A nanobody against the N-terminal domain of phosphoserine phosphatase RsbU

The surface this nanobody covers is built from helices and their adjoining loops, with a patch of aliphatic side chains bordered by aspartates and glutamates. It belongs to an RsbU N-terminal domain-containing protein from Actinomycetes. None of the binders described here has been made or assayed, so structures and outcomes alike are computed.

Target: MTAHADLLRDYRSAFLRHLSRHEESSLTAGYQLGRGALAAGQSLLEVVRVHHEVLVEVLVDGPADEVPEVARAASDFLTEVLASYDMARRG

Starting binder: QVQLVESGGGSVQAGGSLRLSCAASGQISDIHAYGWFRQAPGKEREGVAALRLILNRTYYADSVKGRFTVSLDNAKNTVYLQMNSLKPEDTALYYCAAGTSIGNAGLLPEEYDYWGQGTQVTVSA

Numbering is sequential along each chain and follows no antibody scheme. Target residues are labelled as such, and all others are the binder's. At the outset, H32 in CDR1 rests on target L16. The CDR2 residues from R52 to R57 reach from target L16 and L19 to the acidic stretch around target E66, and CDR3 contributes I102 and A105. Each variant is made from the parent, the best design so far, and its mutations are carried forward only if it becomes the new parent.

The first variant combines I54V and G103H. I54 lies against target L16 and L19, while G103 grazes target D61 and G62. Computed against the parent, the pair is negative for binding. No reliable pose emerges, so the cause could be either the shorter hydrophobic side chain or the bulk added to CDR3.

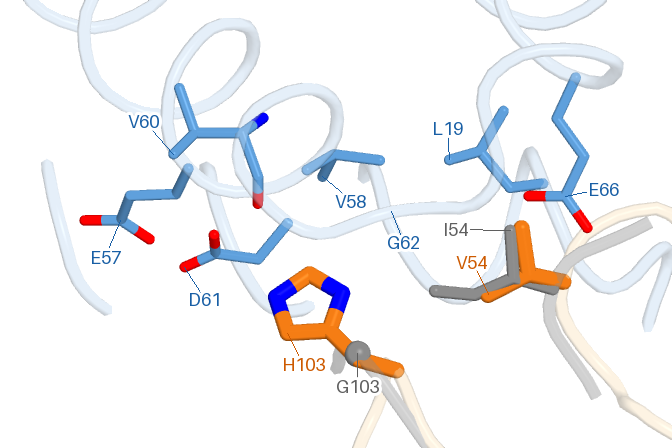
G103H and I54V are shown near target L19, D61 and G62, with old side chains in gray, new ones in orange and target residues in blue. Throughout, dashed lines are the polar contacts of just the one model drawn; a bond that most other predictions lack is treated as absent in the text.

N56G and A105I replace an asparagine that brushes target S20 and an alanine that rests on target P63. This variant should bind more tightly than the parent, and it becomes the new parent. Neither new residue holds a steady contact, while R57 trades its salt bridge to target E66 for one to target E69. Glycine may let CDR2 settle differently, but the contacts do not explain the gain.

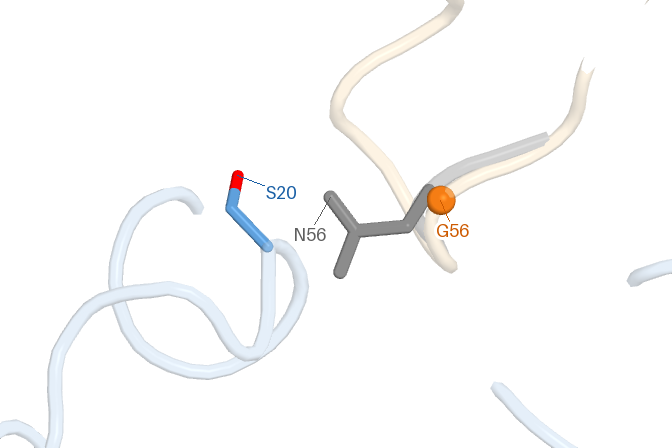
N56G is shown beside target S20.

S29N alters a CDR1 residue with no lasting contact, and R52I an arginine that lies on target P63 and E66 and pairs with the latter's charge. The binder is now predicted to bind far less readily, and its placement is uncertain. The lost arginine is the likelier cause, since isoleucine cannot form a salt bridge.

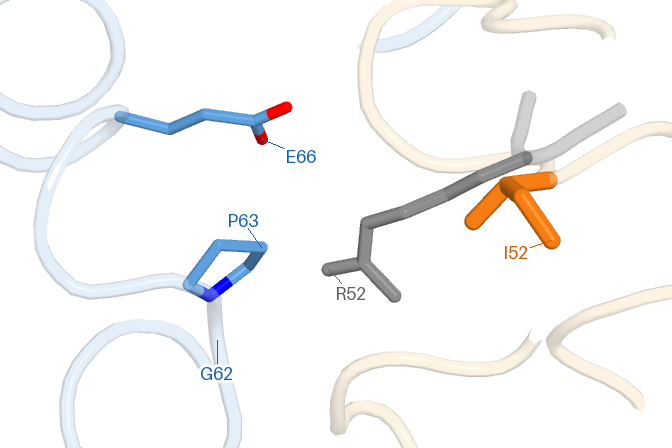
R52I is shown with target G62, P63 and E66.

I54T and R57S change the isoleucine on target L16 and L19 and the arginine that bridges target D65 and E69. In the prediction, this binder falls far short of the parent and finds no dependable pose. A hydroxyl among leucines and a missing positive charge beside carboxylates could both contribute.

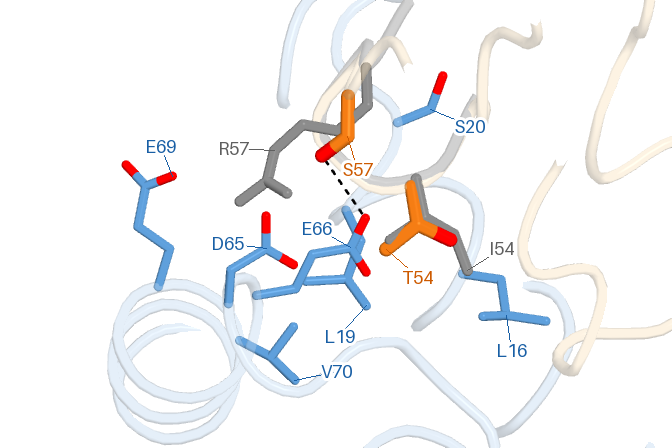
I54T and R57S are shown with target L16, L19, D65 and E69.

L55Y comes paired with R57Y. L55 shares a backbone hydrogen bond with target L19 and leans on target R21, E66 and E69, next to the salt bridges of R57. Applied to the parent, the mutations are expected to disfavor binding strongly. The complex is poorly defined; two rings may crowd this edge, and neither supplies the arginine's charge.

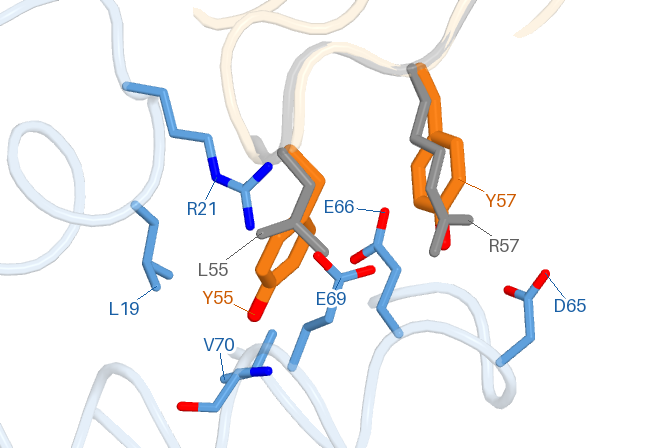
L55Y and R57Y are laid onto the parent's pose near target L19, R21, D65 and E69.

L53R and I102S affect a leucine that skims target L19 and S20 and an isoleucine nestled among target L16, E57, V58 and D61. The computed effect on binding is strongly negative. With no trustworthy pose, the reason is an inference: serine is probably too small and polar to cover the surface that isoleucine buries, though the new arginine may also interfere.

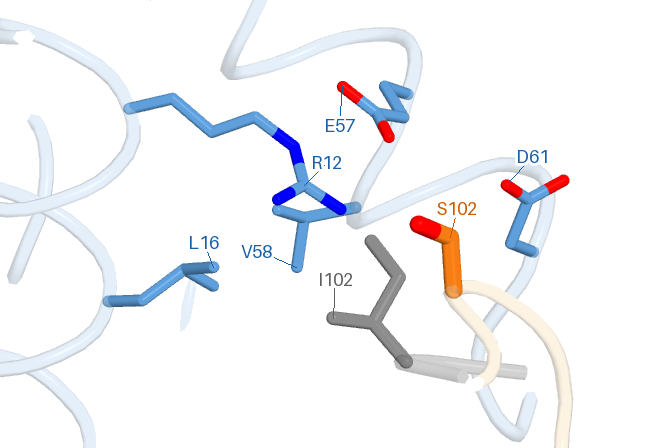
I102S is laid onto the parent's pose among target L16, E57, V58 and D61.

S29R and I54V change the unengaged CDR1 serine and the isoleucine on target L16 and L19. The variant should bind less tightly than the parent. R29 comes close to the like charge of target R17, V54 only grazes the leucines, and R57 loses its bridge to target E69. Repulsion and looser packing are both plausible, and the earlier setback with I54V supports the latter.

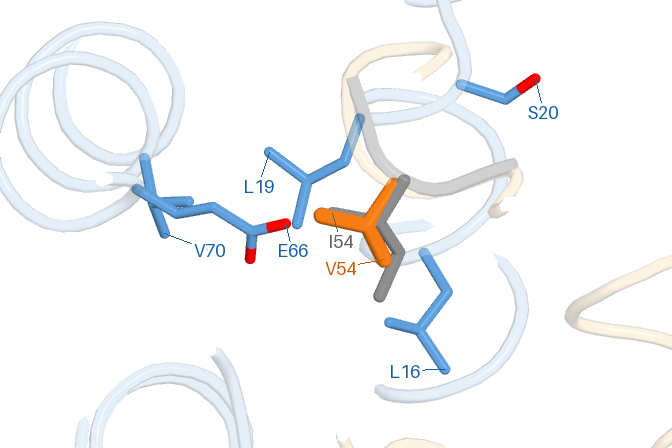
I54V is shown with target L16, L19, E66 and V70.

R57N and G103R replace the arginine paired with target D65 and E69 and the glycine at the edge of target D61. The modelled binder now binds less readily. N57 hydrogen-bonds to target E66, and R103 lies along target D61 in a salt bridge. The new ion pair apparently does not make up for those surrendered in CDR2.

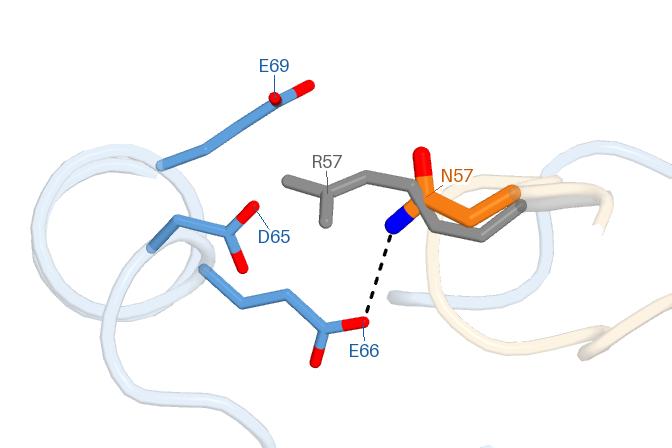
R57N is shown with target D65, E66 and E69.

L55V and G103P alter the leucine whose backbone bonds to target L19 and the same CDR3 glycine. This binder is predicted to underperform the parent by a wide margin, with no settled binding mode. Branched valine and cyclic proline both restrict the backbone, so either could distort its loop.

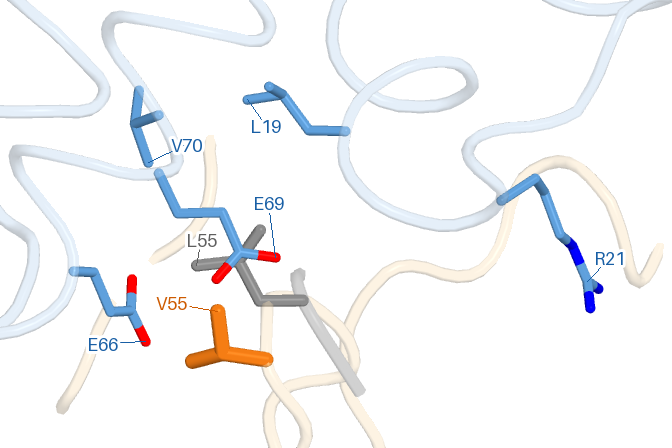
L55V is shown with target L19, R21, E66 and E69.

L55A and G103D revisit these positions, the leucine against target R21, E66 and E69 and the glycine near target D61. Together they strongly disfavor binding in the calculation, which cannot place the binder reliably. Alanine presumably gives up the leucine's packing, while aspartate would bring a negative charge to an acidic surface.

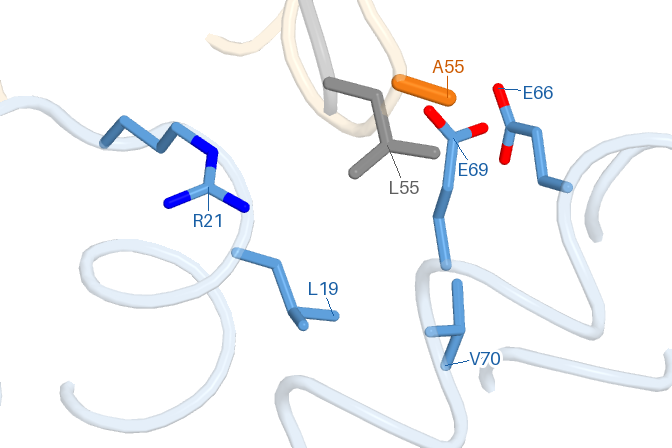
L55A is shown with target L19, R21, E66 and E69.

H32F and A33S are neighbours in CDR1, where the histidine touches target L16 and the alanine has no steady partner. Computed against the parent, they are positive for binding, and the variant takes its place. F32 keeps the contact with target L16, S33 makes none, and I105 now settles on target P63. A nonpolar ring plausibly suits leucine better than imidazole does, although an indirect effect of the serine cannot be excluded.

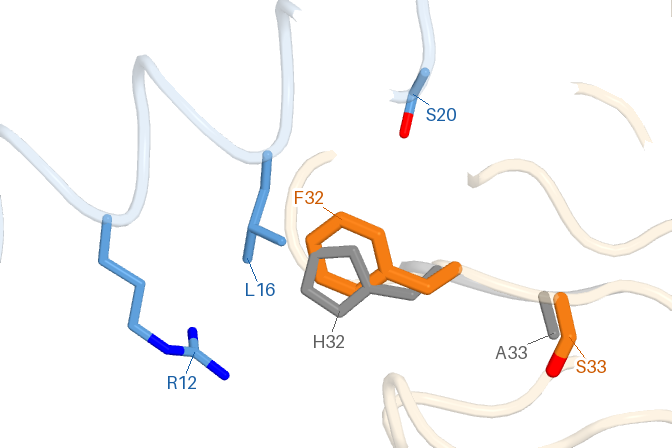
H32F and A33S are shown with target R12, L16 and S20.

R52F and I54P replace the arginine on target P63 and E66 and the isoleucine on target L19. The variant should bind much less tightly than the parent. Its pose is unresolved, but phenylalanine cannot pair with glutamate, and proline may bend CDR2 just ahead of the backbone hydrogen bond made by L55.

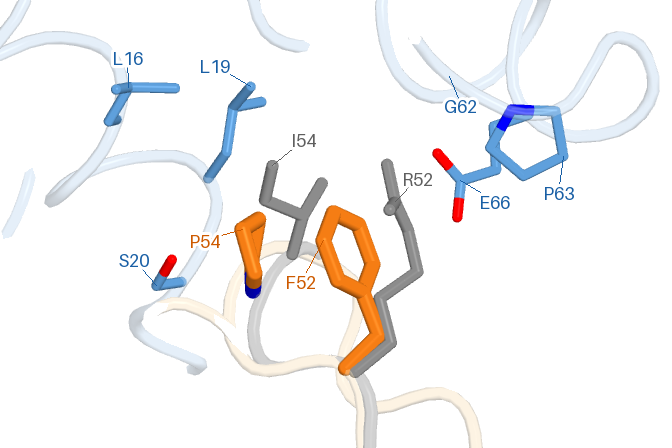
R52F and I54P are laid onto the parent's pose near target L19, P63 and E66.

I105A restores alanine where isoleucine rests on target P63, and L107F changes a CDR3 residue with no stable target contact. The binder is now expected to bind more readily, and it becomes the parent. A105 only brushes the proline, and F107 stays unengaged. The contacts offer no explanation, though an effect on the shape of CDR3 is possible.

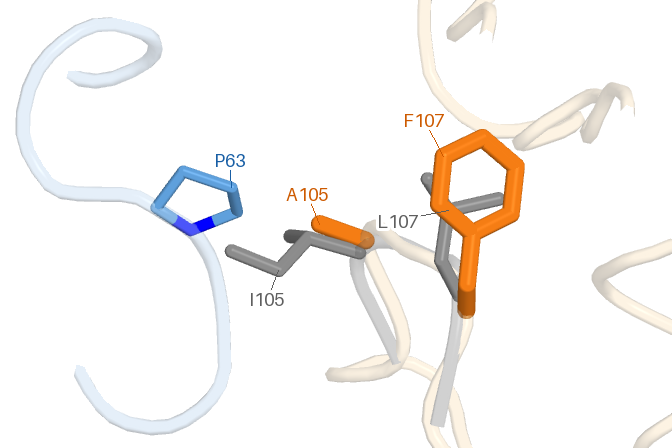
I105A and L107F are shown with target P63.

G56M and R57K replace a glycine without a steady contact and an arginine that, in this parent, bridges target D65 and E66. As modelled, the binder underperforms the parent. M56 grazes target S20, and K57 pairs with target E69 instead. Lysine may span adjacent carboxylates less well than the broad guanidinium group, and the loop may also miss the glycine's flexibility.

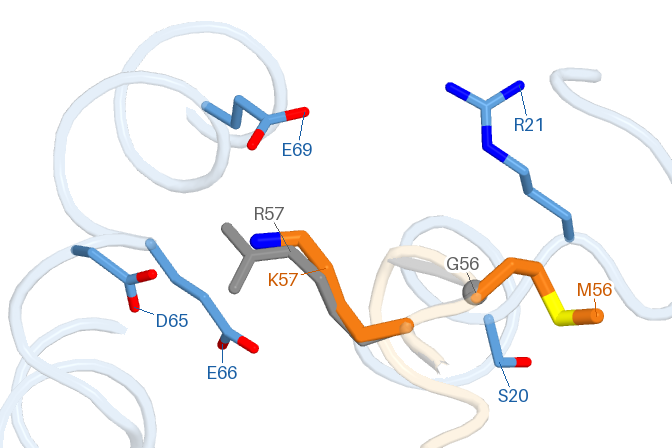
R57K and G56M are shown with target S20, D65, E66 and E69.

F32D and I102L change two residues that meet target L16, with I102 also reaching target E57, V58 and D61. Applied to the parent, they are predicted to disfavor binding strongly. D32 hardly reaches target L16, L102 loses target V58 and D61, and R52 slips off target P63, although L55 gains target V70. Poorer coverage of the hydrophobic patch is the likely cost.

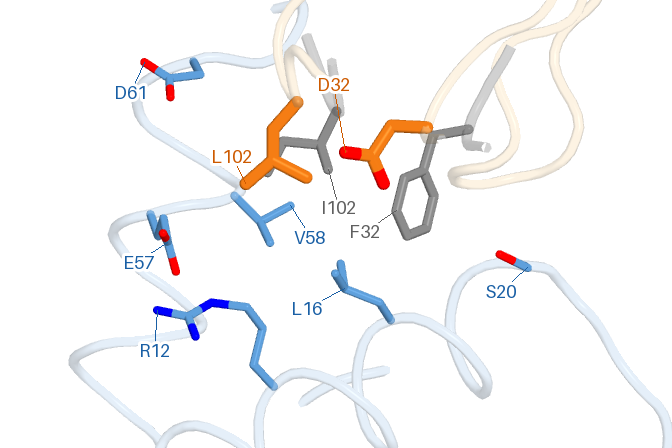
I102L and F32D are shown with target L16, E57, V58 and D61.

F32V and L53S replace the ring on target L16 and a leucine in light contact with target L19, S20 and H22. The computed result is strongly negative for binding. V32 has no steady contact and S53 remains peripheral, while D30 gains a salt bridge to target R12 and I54 meets target L16. Valine seems too short to stand in for the ring, though the serine may share the blame.

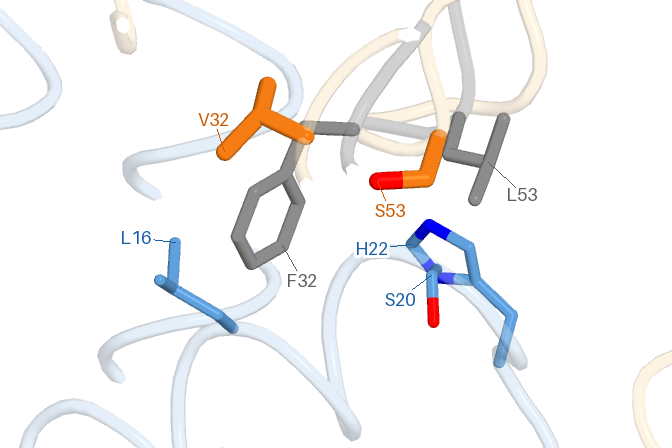
L53S and F32V are shown with target L16, S20 and H22.

R57K and I102L now appear together, replacing the arginine on target D65 and E66 and the isoleucine among target L16, E57, V58 and D61. The variant should bind less tightly than the parent. Again the lysine turns to target E69, and the leucine keeps only target L16 and E57. These repeated shifts suggest that shape matters even when charge and hydrophobicity are conserved.

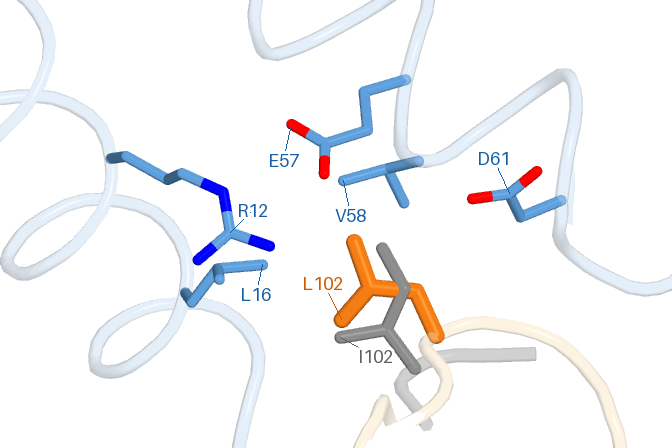
I102L is shown with target L16, E57, V58 and D61.

L53W and L55V change the leucine skimming target L19, S20 and H22 and the one lying on target E66 and E69. The binder is now predicted to bind far less readily, and no clear pose is found. Tryptophan may be too bulky, but valine at position 55 is also suspect, having figured in an earlier large loss.

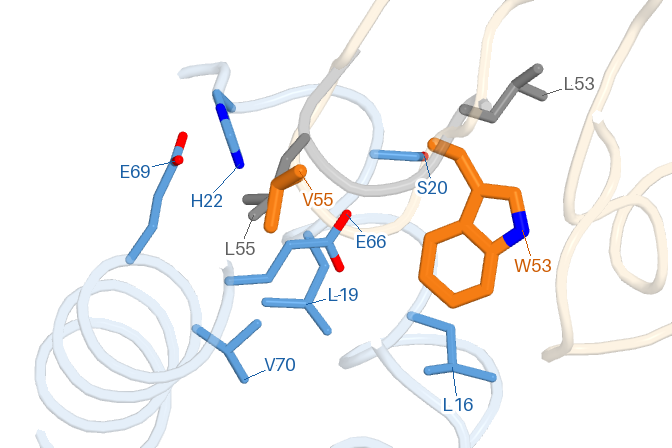
L55V and L53W are shown with target L19, S20, H22, E66 and E69.

L55W and I102M replace the leucine hydrogen-bonded to target L19 and the isoleucine against target L16 and V58. In the calculation, this binder performs far below the parent. Its position is undetermined; the indole may not fit, and flexible methionine may fill the isoleucine's site poorly.

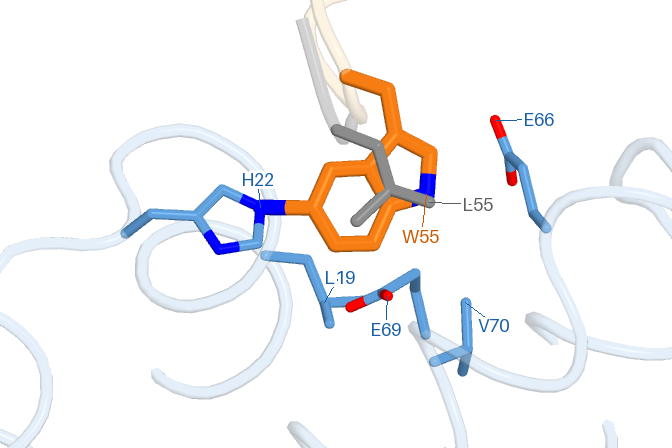
L55W is shown with target L19, H22, E66 and E69.

The best design overall is the parent produced by I105A and L107F. It differs from the start by H32F, A33S, N56G and L107F, with position 105 back at alanine. It is predicted to bind far better than the starting binder, through a confidently modelled interface.

Final binder: QVQLVESGGGSVQAGGSLRLSCAASGQISDIFSYGWFRQAPGKEREGVAALRLILGRTYYADSVKGRFTVSLDNAKNTVYLQMNSLKPEDTALYYCAAGTSIGNAGFLPEEYDYWGQGTQVTVSA

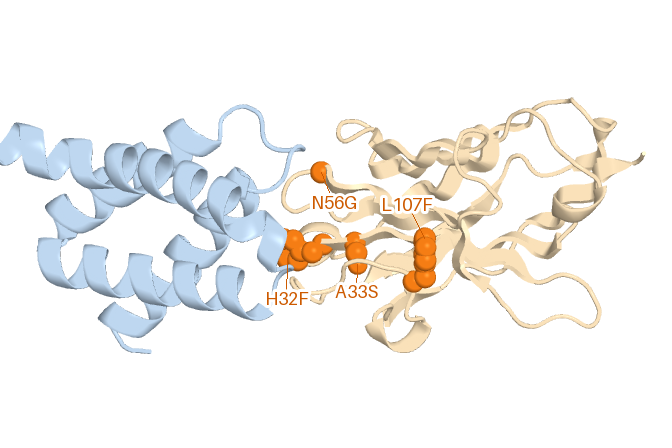
The whole final complex is shown with the target in pale blue, the binder in pale orange and the side chains that differ from the start as orange spheres.

Because the mutations come in pairs, preferences at single positions remain inferences. On the hydrophobic patch, the predictions favor nonpolar side chains of the right reach: phenylalanine at 32 on target L16, isoleucine at 54 on target L19, and isoleucine at 102 among target L16, E57, V58 and D61. They favor leucine at 55, with its backbone bonded to target L19 and its side chain against target E66 and E69. Along the acidic border they favor arginines, R52 on target P63 and E66 and R57 bridging target D65 and E66. Framework N74 also touches target H22, though no variant probes it. S33, G56 and F107 accompany predicted gains without steady contacts of their own.

The predictions argue against small or polar replacements on the hydrophobic patch, smaller or aromatic residues at 55, the loss of either arginine, and charges placed beside like charges. Even close substitutes, such as valine at 54, lysine at 57 and leucine at 102, appear only in variants expected to bind less well.